Q: How does a binder grip a surface where small hydrophobic patches lie among lysines and acidic residues? It has to cover the greasy parts without stranding a charge away from water. That is the problem posed by this site on ketosteroid isomerase from Flavobacteriaceae.

The target sequence is: MNPFNVEVIDNLYKAFAKGEIPKVLELMDPKVVWNEAESNAYADGNPYIGPEAVLNGVFARIGAEHEYFKLEDVKLNNMFDNKVLATLRYDAMYKNGKAYNAQVAHLWTLEDGKITNFQQFTDTKKLADASAN

The starting nanobody is: EVQLVESGGGLVQAGGSLRLFCAASGFTVSKYQMSWLRQAPGKRREWVALIGSGGETYYADSVKDRFTISRDNAKNTVSLQMNSLKPEDTAIYFCARAGSEISDNSYEIKFYWGQGTQVTVSS

The two are predicted to dock like this:
Amino acid sequence: MNPFNVEVIDNLYKAFAKGEIPKVLELMDPKVVWNEAESNAYADGNPYIGPEAVLNGVFARIGAEHEYFKLEDVKLNNMFDNKVLATLRYDAMYKNGKAYNAQVAHLWTLEDGKITNFQQFTDTKKLADASAN
Amino acid sequence: EVQLVESGGGLVQAGGSLRLFCAASGFTVSKYQMSWLRQAPGKRREWVALIGSGGETYYADSVKDRFTISRDNAKNTVSLQMNSLKPEDTAIYFCARAGSEISDNSYEIKFYWGQGTQVTVSS
């Protein structure tokens, strides 16, 4: 297990919370493969390939469409095979007033300190209900 | 109190140019990512451009090579130079800031924006 991998993911979440998206993108491999969970509104473009695709398809839409987006109770678990499992909750609200609080897991894969893969897992009913018109 | 006030919108013919300005108060623009967003009637608000605290810039594919985001730290402003305007650029344009304090075991991002400035591009 590489203890540096957990530090990379911790830095990613801190940069994301500060709204420092260029710093988040710098942690990604140019060929990163990024998948949003089923029933997440942003899964419509899965898979996103490369940091610019992730920015346009996911991060930019979060910023444009949400009133707030909070990651709660983040726990990072270092794993074999250069993986990090994050468990957390989303506490978020769309600008139209629909809010959700859902359990989330993020499975990160790294190589040489760069993120090569991301898979999100979540509560499909809560996410579908929140994104319904 | 965080405030963002957009200006510089107006009516312009296709192929023309406009420069939008965003005056910020209650915070220092160079410490945060600043963005421009836009919303056309009946459409979802969409991201246009961002400038990171370190000066890195990114653009939506639809405006790449036509729009330029910049900031003036002395005036605490962000601007958007829009060239080669098209009718589909017609929208209300919003200046936005993202970012919040981090607490133990919780990460929150809040979004702040102004009231917007109308840009209308006639054919």

A: All structures and binding effects here are inferred by computation rather than measured. Numbering runs sequentially along each chain, not by an antibody scheme. At the start, the binder's CDR1 and CDR2 loops sit around target Ile21 and Pro22, its framework leans on nearby helices, and CDR3 pairs backbone to backbone with target strand residues Phe69 and Leu71.

Q: Tell me what p.Glu56Asp/p.Phe111Trp does to predicted affinity.

A: Lowers it, so the starting design remains the incumbent, the best so far. In CDR2, Glu56 touches target Pro22 near the like charge of Glu26. In CDR3, Phe111 nestles against target Ile62, Gly63, His66 and Tyr68. The candidate has no reliable docking arrangement. A bulkier ring may crowd that niche, but the shortened acid could also be responsible.

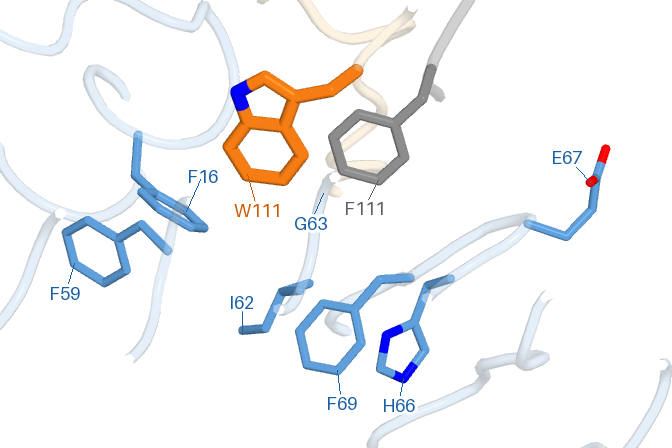
The p.Phe111Trp swap near target Ile62, Gly63 and His66, with the old side chain gray, the new one orange and target residues blue. Only one of the repeated predictions is pictured each time, with dashes for its possible hydrogen bonds; a bond that most other predictions lack is treated as absent in the text.

Q: Is p.Gln33Tyr predicted to be the better binder?

A: Yes, predicted better, and it becomes the incumbent. In CDR1, Gln33 touches target Gly19 and Ile21, hydrogen-bonding to the latter's backbone. Tyrosine instead lies along target Lys18, Gly19 and Glu20 and hydrogen-bonds to Glu20. A broad ring with a polar tip plausibly suits this exposed turn. Elsewhere, binder Arg44 gains a salt bridge to target Asp44, though it also approaches the positive target Arg61.

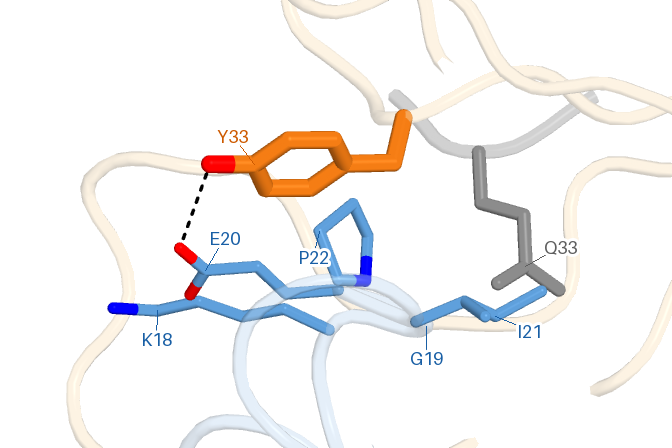
The p.Gln33Tyr swap beside target Lys18 through Pro22.

Q: Is predicted binding better after p.Tyr58Leu/p.Ser100Tyr, or not?

A: Not. It's far worse. In the incumbent, Tyr58 of CDR2 rests on target Pro22, while Ser100 of CDR3 bonds to the backbone of target Ala17 through both its backbone and its hydroxyl. The candidate cannot be placed with confidence. Tyrosine may be too large for so close an approach, but this pair alone cannot assign blame.

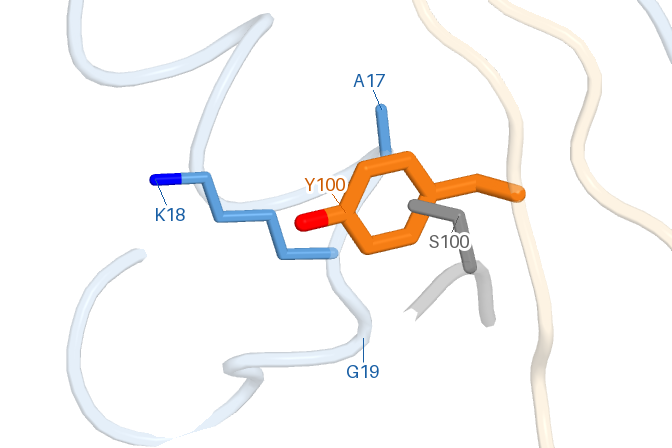
The p.Ser100Tyr swap with target Ala17, Lys18 and Gly19.

Q: What does p.Ser106Asp do to modelled affinity?

A: Lowers it sharply. Ser106 in CDR3 only grazes target Lys14 and Ala17, yet aspartate leaves no dependable complex. Those light contacts don't explain the loss. One possibility is repulsion from nearby target Glu72 and Asp73.

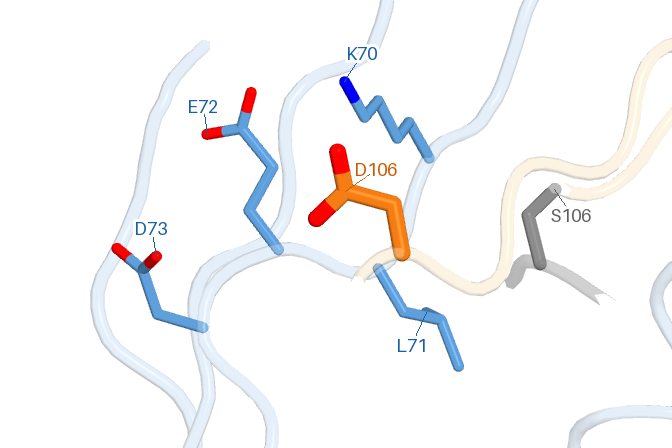
The p.Ser106Asp variant laid onto the earlier design's pose, beside target Lys70, Leu71, Glu72 and Asp73.

Q: Is p.Tyr58Leu by itself predicted to bind better?

A: No, predicted far worse. The binder loses the ring that meets target Pro22, and no convincing pose remains. Aromatic faces stack well against proline, which branched leucine probably cannot imitate. This swap would suffice to sink the earlier pair, so the effect of tyrosine at binder position 100 stays unknown.

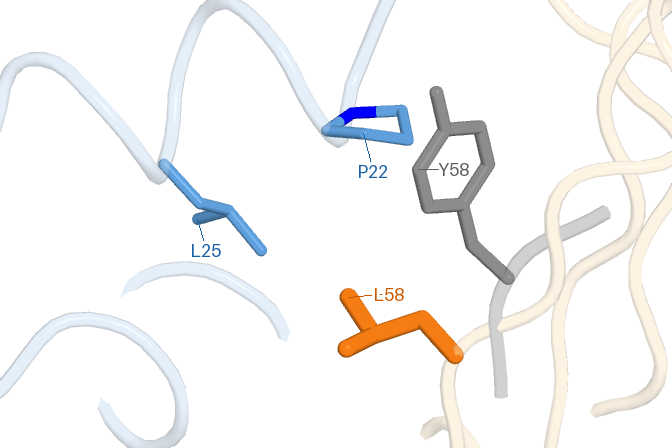
The p.Tyr58Leu swap next to target Pro22 and Leu25.

Q: Is computed binding better after p.Gly99Glu/p.Glu108Trp, or not?

A: Not. It's much worse. In CDR3, Gly99 skims target Ala17, Lys18 and Gly19, and Glu108 forms a salt bridge with target Lys70. The candidate's placement is uncertain. Tryptophan cannot keep that charge pair, and glutamate may not fit where glycine does. Either could account for the loss.

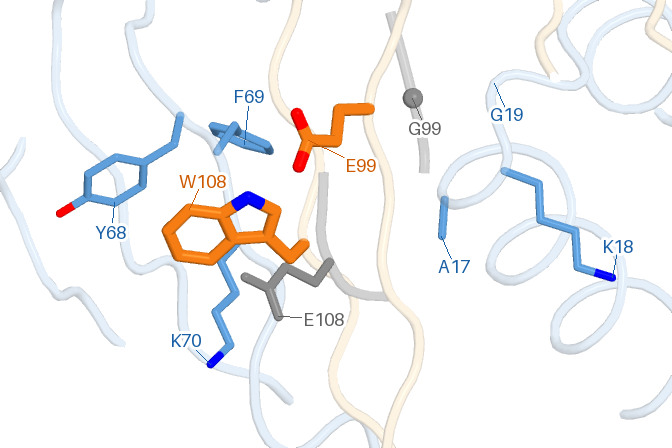
The p.Gly99Glu/p.Glu108Trp swaps with target Ala17 through Gly19 and Tyr68 through Lys70.

Q: Tell me what p.Ser100Asp/p.Asn105Asp does to expected affinity.

A: Lowers it greatly. The incumbent's Ser100 bonds to target Ala17, and Asn105, also in CDR3, to target Lys18. Acids might look attractive beside a lysine, but no trustworthy pose emerges. Charged aspartate cannot donate a hydrogen bond as serine can, which may matter, although neither swap is isolated.

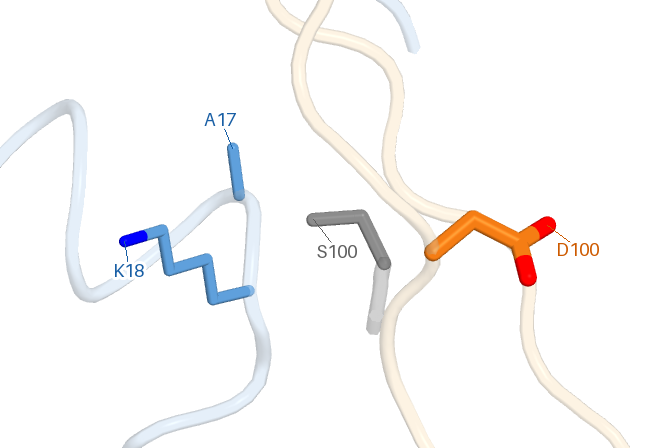
The p.Ser100Asp swap beside target Ala17 and Lys18.

Q: Is the p.Ser100Gly candidate predicted to be the better binder?

A: No, predicted comparable, so the incumbent keeps serine. Glycine gives up the hydroxyl's bond to target Ala17 but preserves the bond between backbones. Binder Ile102 settles against target Ala17 and Lys18, while binder Tyr33 loses its bond to target Glu20. The hydroxyl seems dispensable, or these shifts offset its loss.

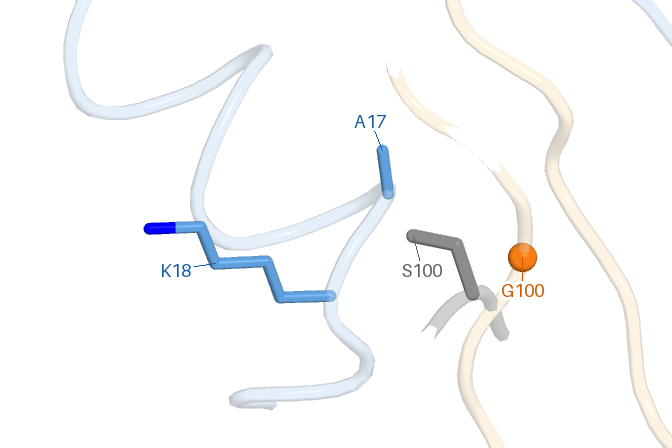
The p.Ser100Gly swap beside target Ala17 and Lys18.

Q: Is predicted binding better after p.Tyr58Asn/p.Gly99Phe, or not?

A: Not. It's far worse, with no credible bound arrangement. The binder again loses its ring against target Pro22, and it adds a large one where glycine brushes target Ala17 through Gly19. Lost stacking and crowding are both plausible, and they can't be separated here.

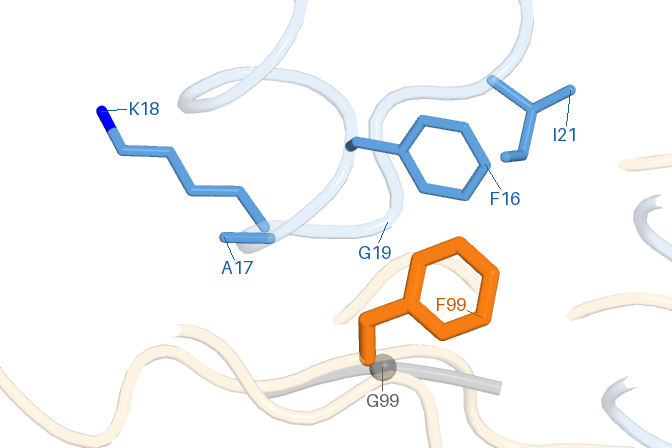
The p.Gly99Phe swap among target Phe16 through Gly19 and Ile21.

Q: What does p.Ser35Asp do to computed affinity?

A: Lowers it steeply. Ser35, at the end of CDR1, has only a glancing contact with target Ile21, and the candidate finds no reliable pose. A likely cost is stripping water from a carboxylate beside a hydrocarbon side chain that offers nothing in return.

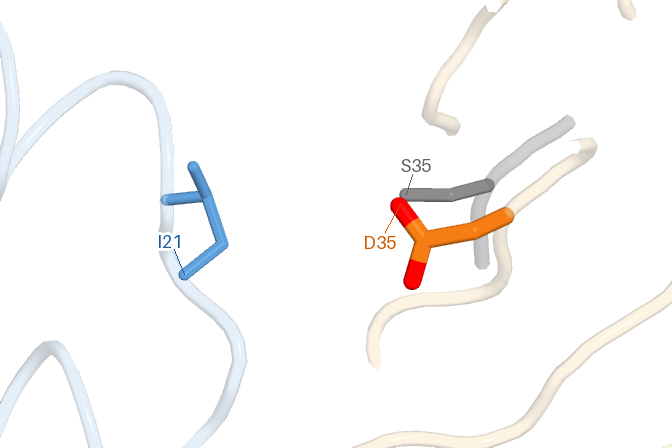
The p.Ser35Asp swap near target Ile21.

Q: Is p.Ile109Val predicted to make a better binder?

A: Yes, predicted better, and it joins Tyr33 in the incumbent. Ile109 in CDR3 touches target Phe16 and Ala17 and shares a backbone hydrogen bond with target Phe69. Valine keeps that bond and the Ala17 contact but loses Phe16 in this model. A lost contact doesn't explain a gain; perhaps the smaller side chain, still suited to a strand, seats more easily.

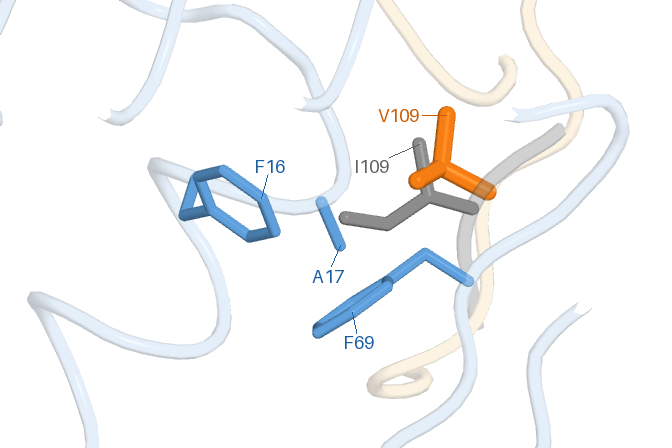
The p.Ile109Val swap with target Phe16, Ala17 and Phe69.

Q: Is modelled binding better after p.Leu50Val/p.Tyr107Arg, or not?

A: Better, yes, and both swaps carry forward. In CDR2, Val50 keeps leucine's contact with target Ile21 and releases Pro22. In CDR3, Arg107 turns tyrosine's hydrogen bond with target Asp10 into a salt bridge. It gives up target Tyr13 and Lys14 but still touches Leu71 and Val74, with the backbone bond to Leu71 intact. Binder Trp47 also gains contact with target Phe59 and Ala60. Neither swap can take sole credit.

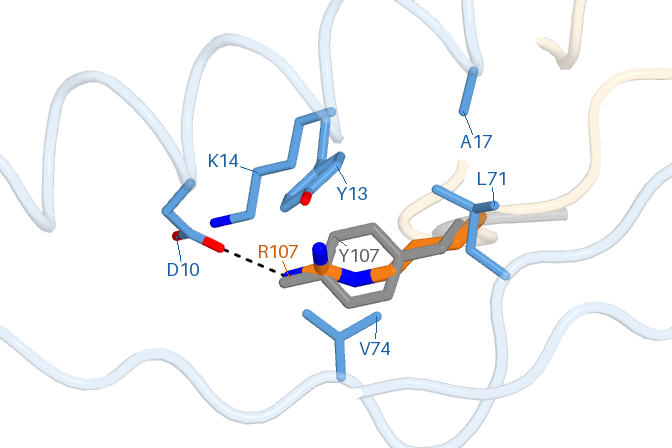
The p.Tyr107Arg swap amid target Asp10, Tyr13, Lys14, Leu71 and Val74.

Q: Tell me what p.Tyr33Gln/p.Val50Leu does to predicted affinity.

A: Lowers it greatly, so the incumbent stands. Its Tyr33 covers target Gly19 and Glu20, bonding to the latter, and its Val50 meets target Ile21. Restoring both starting residues leaves the pose unresolved. That fits the earlier preference for tyrosine, though leucine's share is unknown. The starting design docks with both residues, so the surrounding sequence seems to matter.

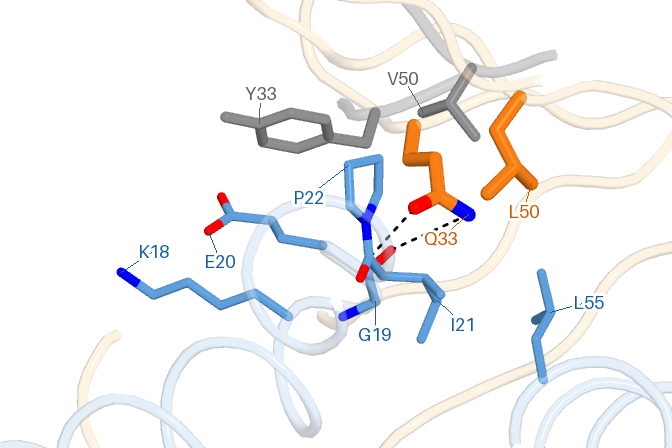
The p.Tyr33Gln/p.Val50Leu swaps with target Lys18 through Pro22 and Leu55.

Q: Is p.Ser100Gly/p.Arg107Tyr predicted to be the better binder?

A: Yes, predicted better, and it becomes the incumbent. Binder Tyr107 trades the salt bridge for a hydrogen bond to target Asp10 and spreads over target Tyr13, Lys14 and Ala17, besides Leu71 and Val74. Binder Gly100 retains the backbone bond to target Ala17. Glycine alone is neutral in an earlier candidate, which hints that the ring's wider coverage helps, but the background differs and the gain belongs to the pair.

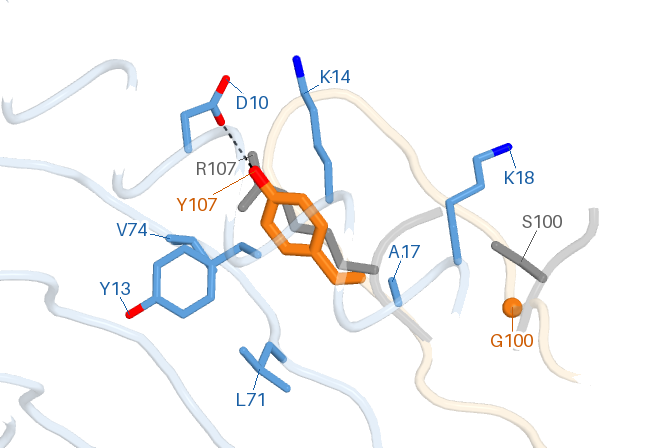
The p.Ser100Gly/p.Arg107Tyr swaps with target Asp10, Tyr13, Lys14, Ala17, Leu71 and Val74.

Q: Is expected binding better after p.Ile102Val, or not?

A: Not better; about unchanged, and isoleucine stays. Ile102 in CDR3 lies across target Lys14, Ala17 and Lys18, whereas valine reaches only Lys18. The extra reach along this helix apparently contributes little.

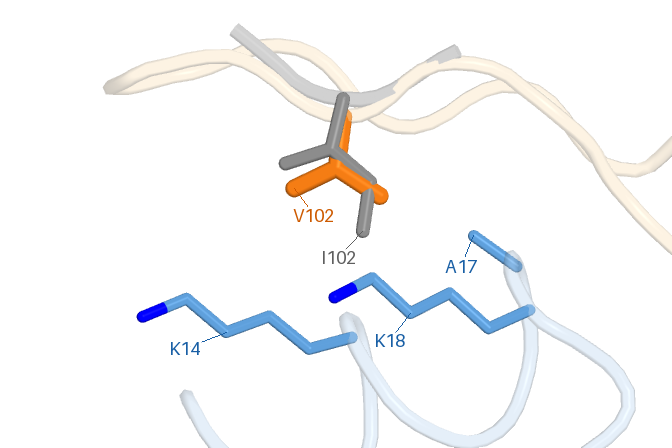
The p.Ile102Val swap beside target Lys14, Ala17 and Lys18.

Q: What does p.Glu56Tyr do to modelled affinity?

A: Lowers it, so glutamate stays. Binder Glu56 just brushes target Pro22, and tyrosine makes no lasting contact with the target. A nearby proline evidently doesn't guarantee stacking, though the contacts don't explain the decline.

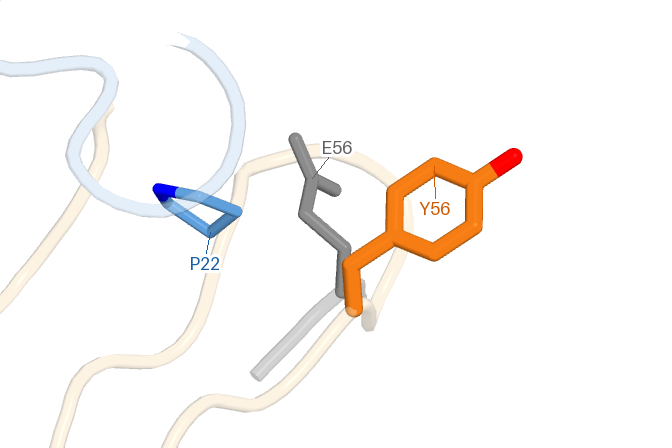
The p.Glu56Tyr swap near target Pro22.

Q: Is p.Tyr33Gln alone predicted to bind better?

A: No, predicted worse, and tyrosine stays. Its ring spans target Gly19, Glu20 and Pro22. Glutamine bonds to the backbone of target Gly19 and touches Glu20 but misses Pro22. Since this incumbent's Tyr33 has no hydrogen bond to the target, its advantage probably lies in surface coverage.

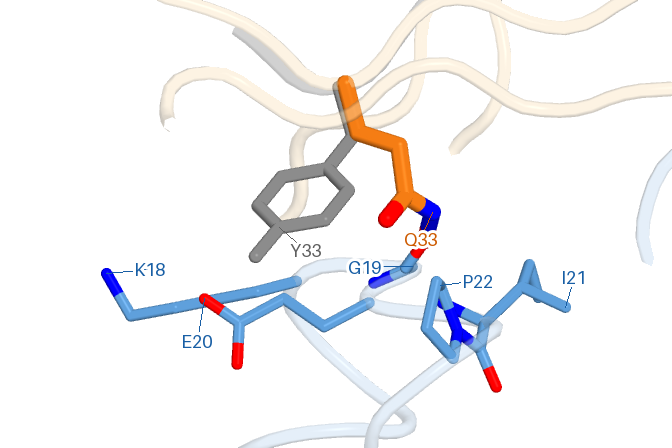
The p.Tyr33Gln swap beside target Lys18 through Pro22.

Q: Which design comes out best overall?

A: The one carrying p.Gln33Tyr/p.Leu50Val/p.Ser100Gly/p.Ile109Val, predicted to bind far better than the start, with a confidently modelled interface.

Its sequence is: EVQLVESGGGLVQAGGSLRLFCAASGFTVSKYYMSWLRQAPGKRREWVAVIGSGGETYYADSVKDRFTISRDNAKNTVSLQMNSLKPEDTAIYFCARAGGEISDNSYEVKFYWGQGTQVTVSS

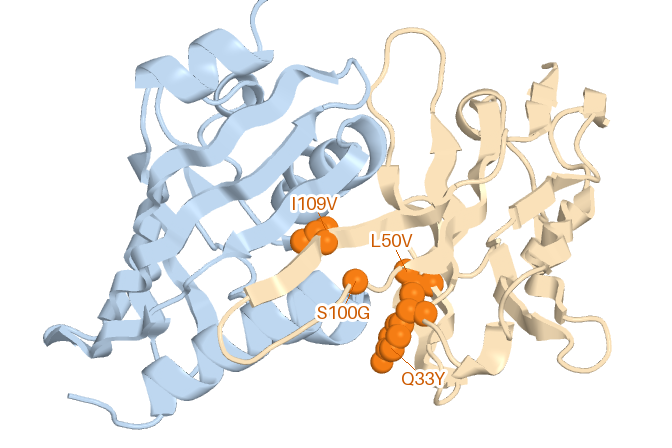
The whole final complex, with the target pale blue, the binder pale orange and side chains that differ from the start as orange spheres.

Q: So what does this target want from a binder?

A: The predictions favor tyrosine at binder position 33, over the target's Gly19 turn, and at 58, which in the final model meets target Leu25 and Leu55 and bonds to Glu52. They favor valine at binder 109. Binder Tyr107, bridging the target's helix and strand, and Val50, against target Ile21, have support only from paired swaps. Binder Trp47 covers target Ile21, Leu55, Phe59 and Ala60, though no candidate varies it.

The models also keep backbone hydrogen bonds from binder 100, 107 and 109 to target Ala17, Leu71 and Phe69, respectively. In the binder, serine or glycine serves at 100, and isoleucine or valine at 102.

The predictions disfavor aspartate at binder 35 or 106, tyrosine at 56 and loss of the ring at 58. Less certainly, since the swaps come paired, they disfavor bulk or acid at 99 and 100 and tryptophan at 108 or 111. Overall, they favor small, uncharged side chains where the binder skims the target, and tyrosines where a ring has surface to lie on.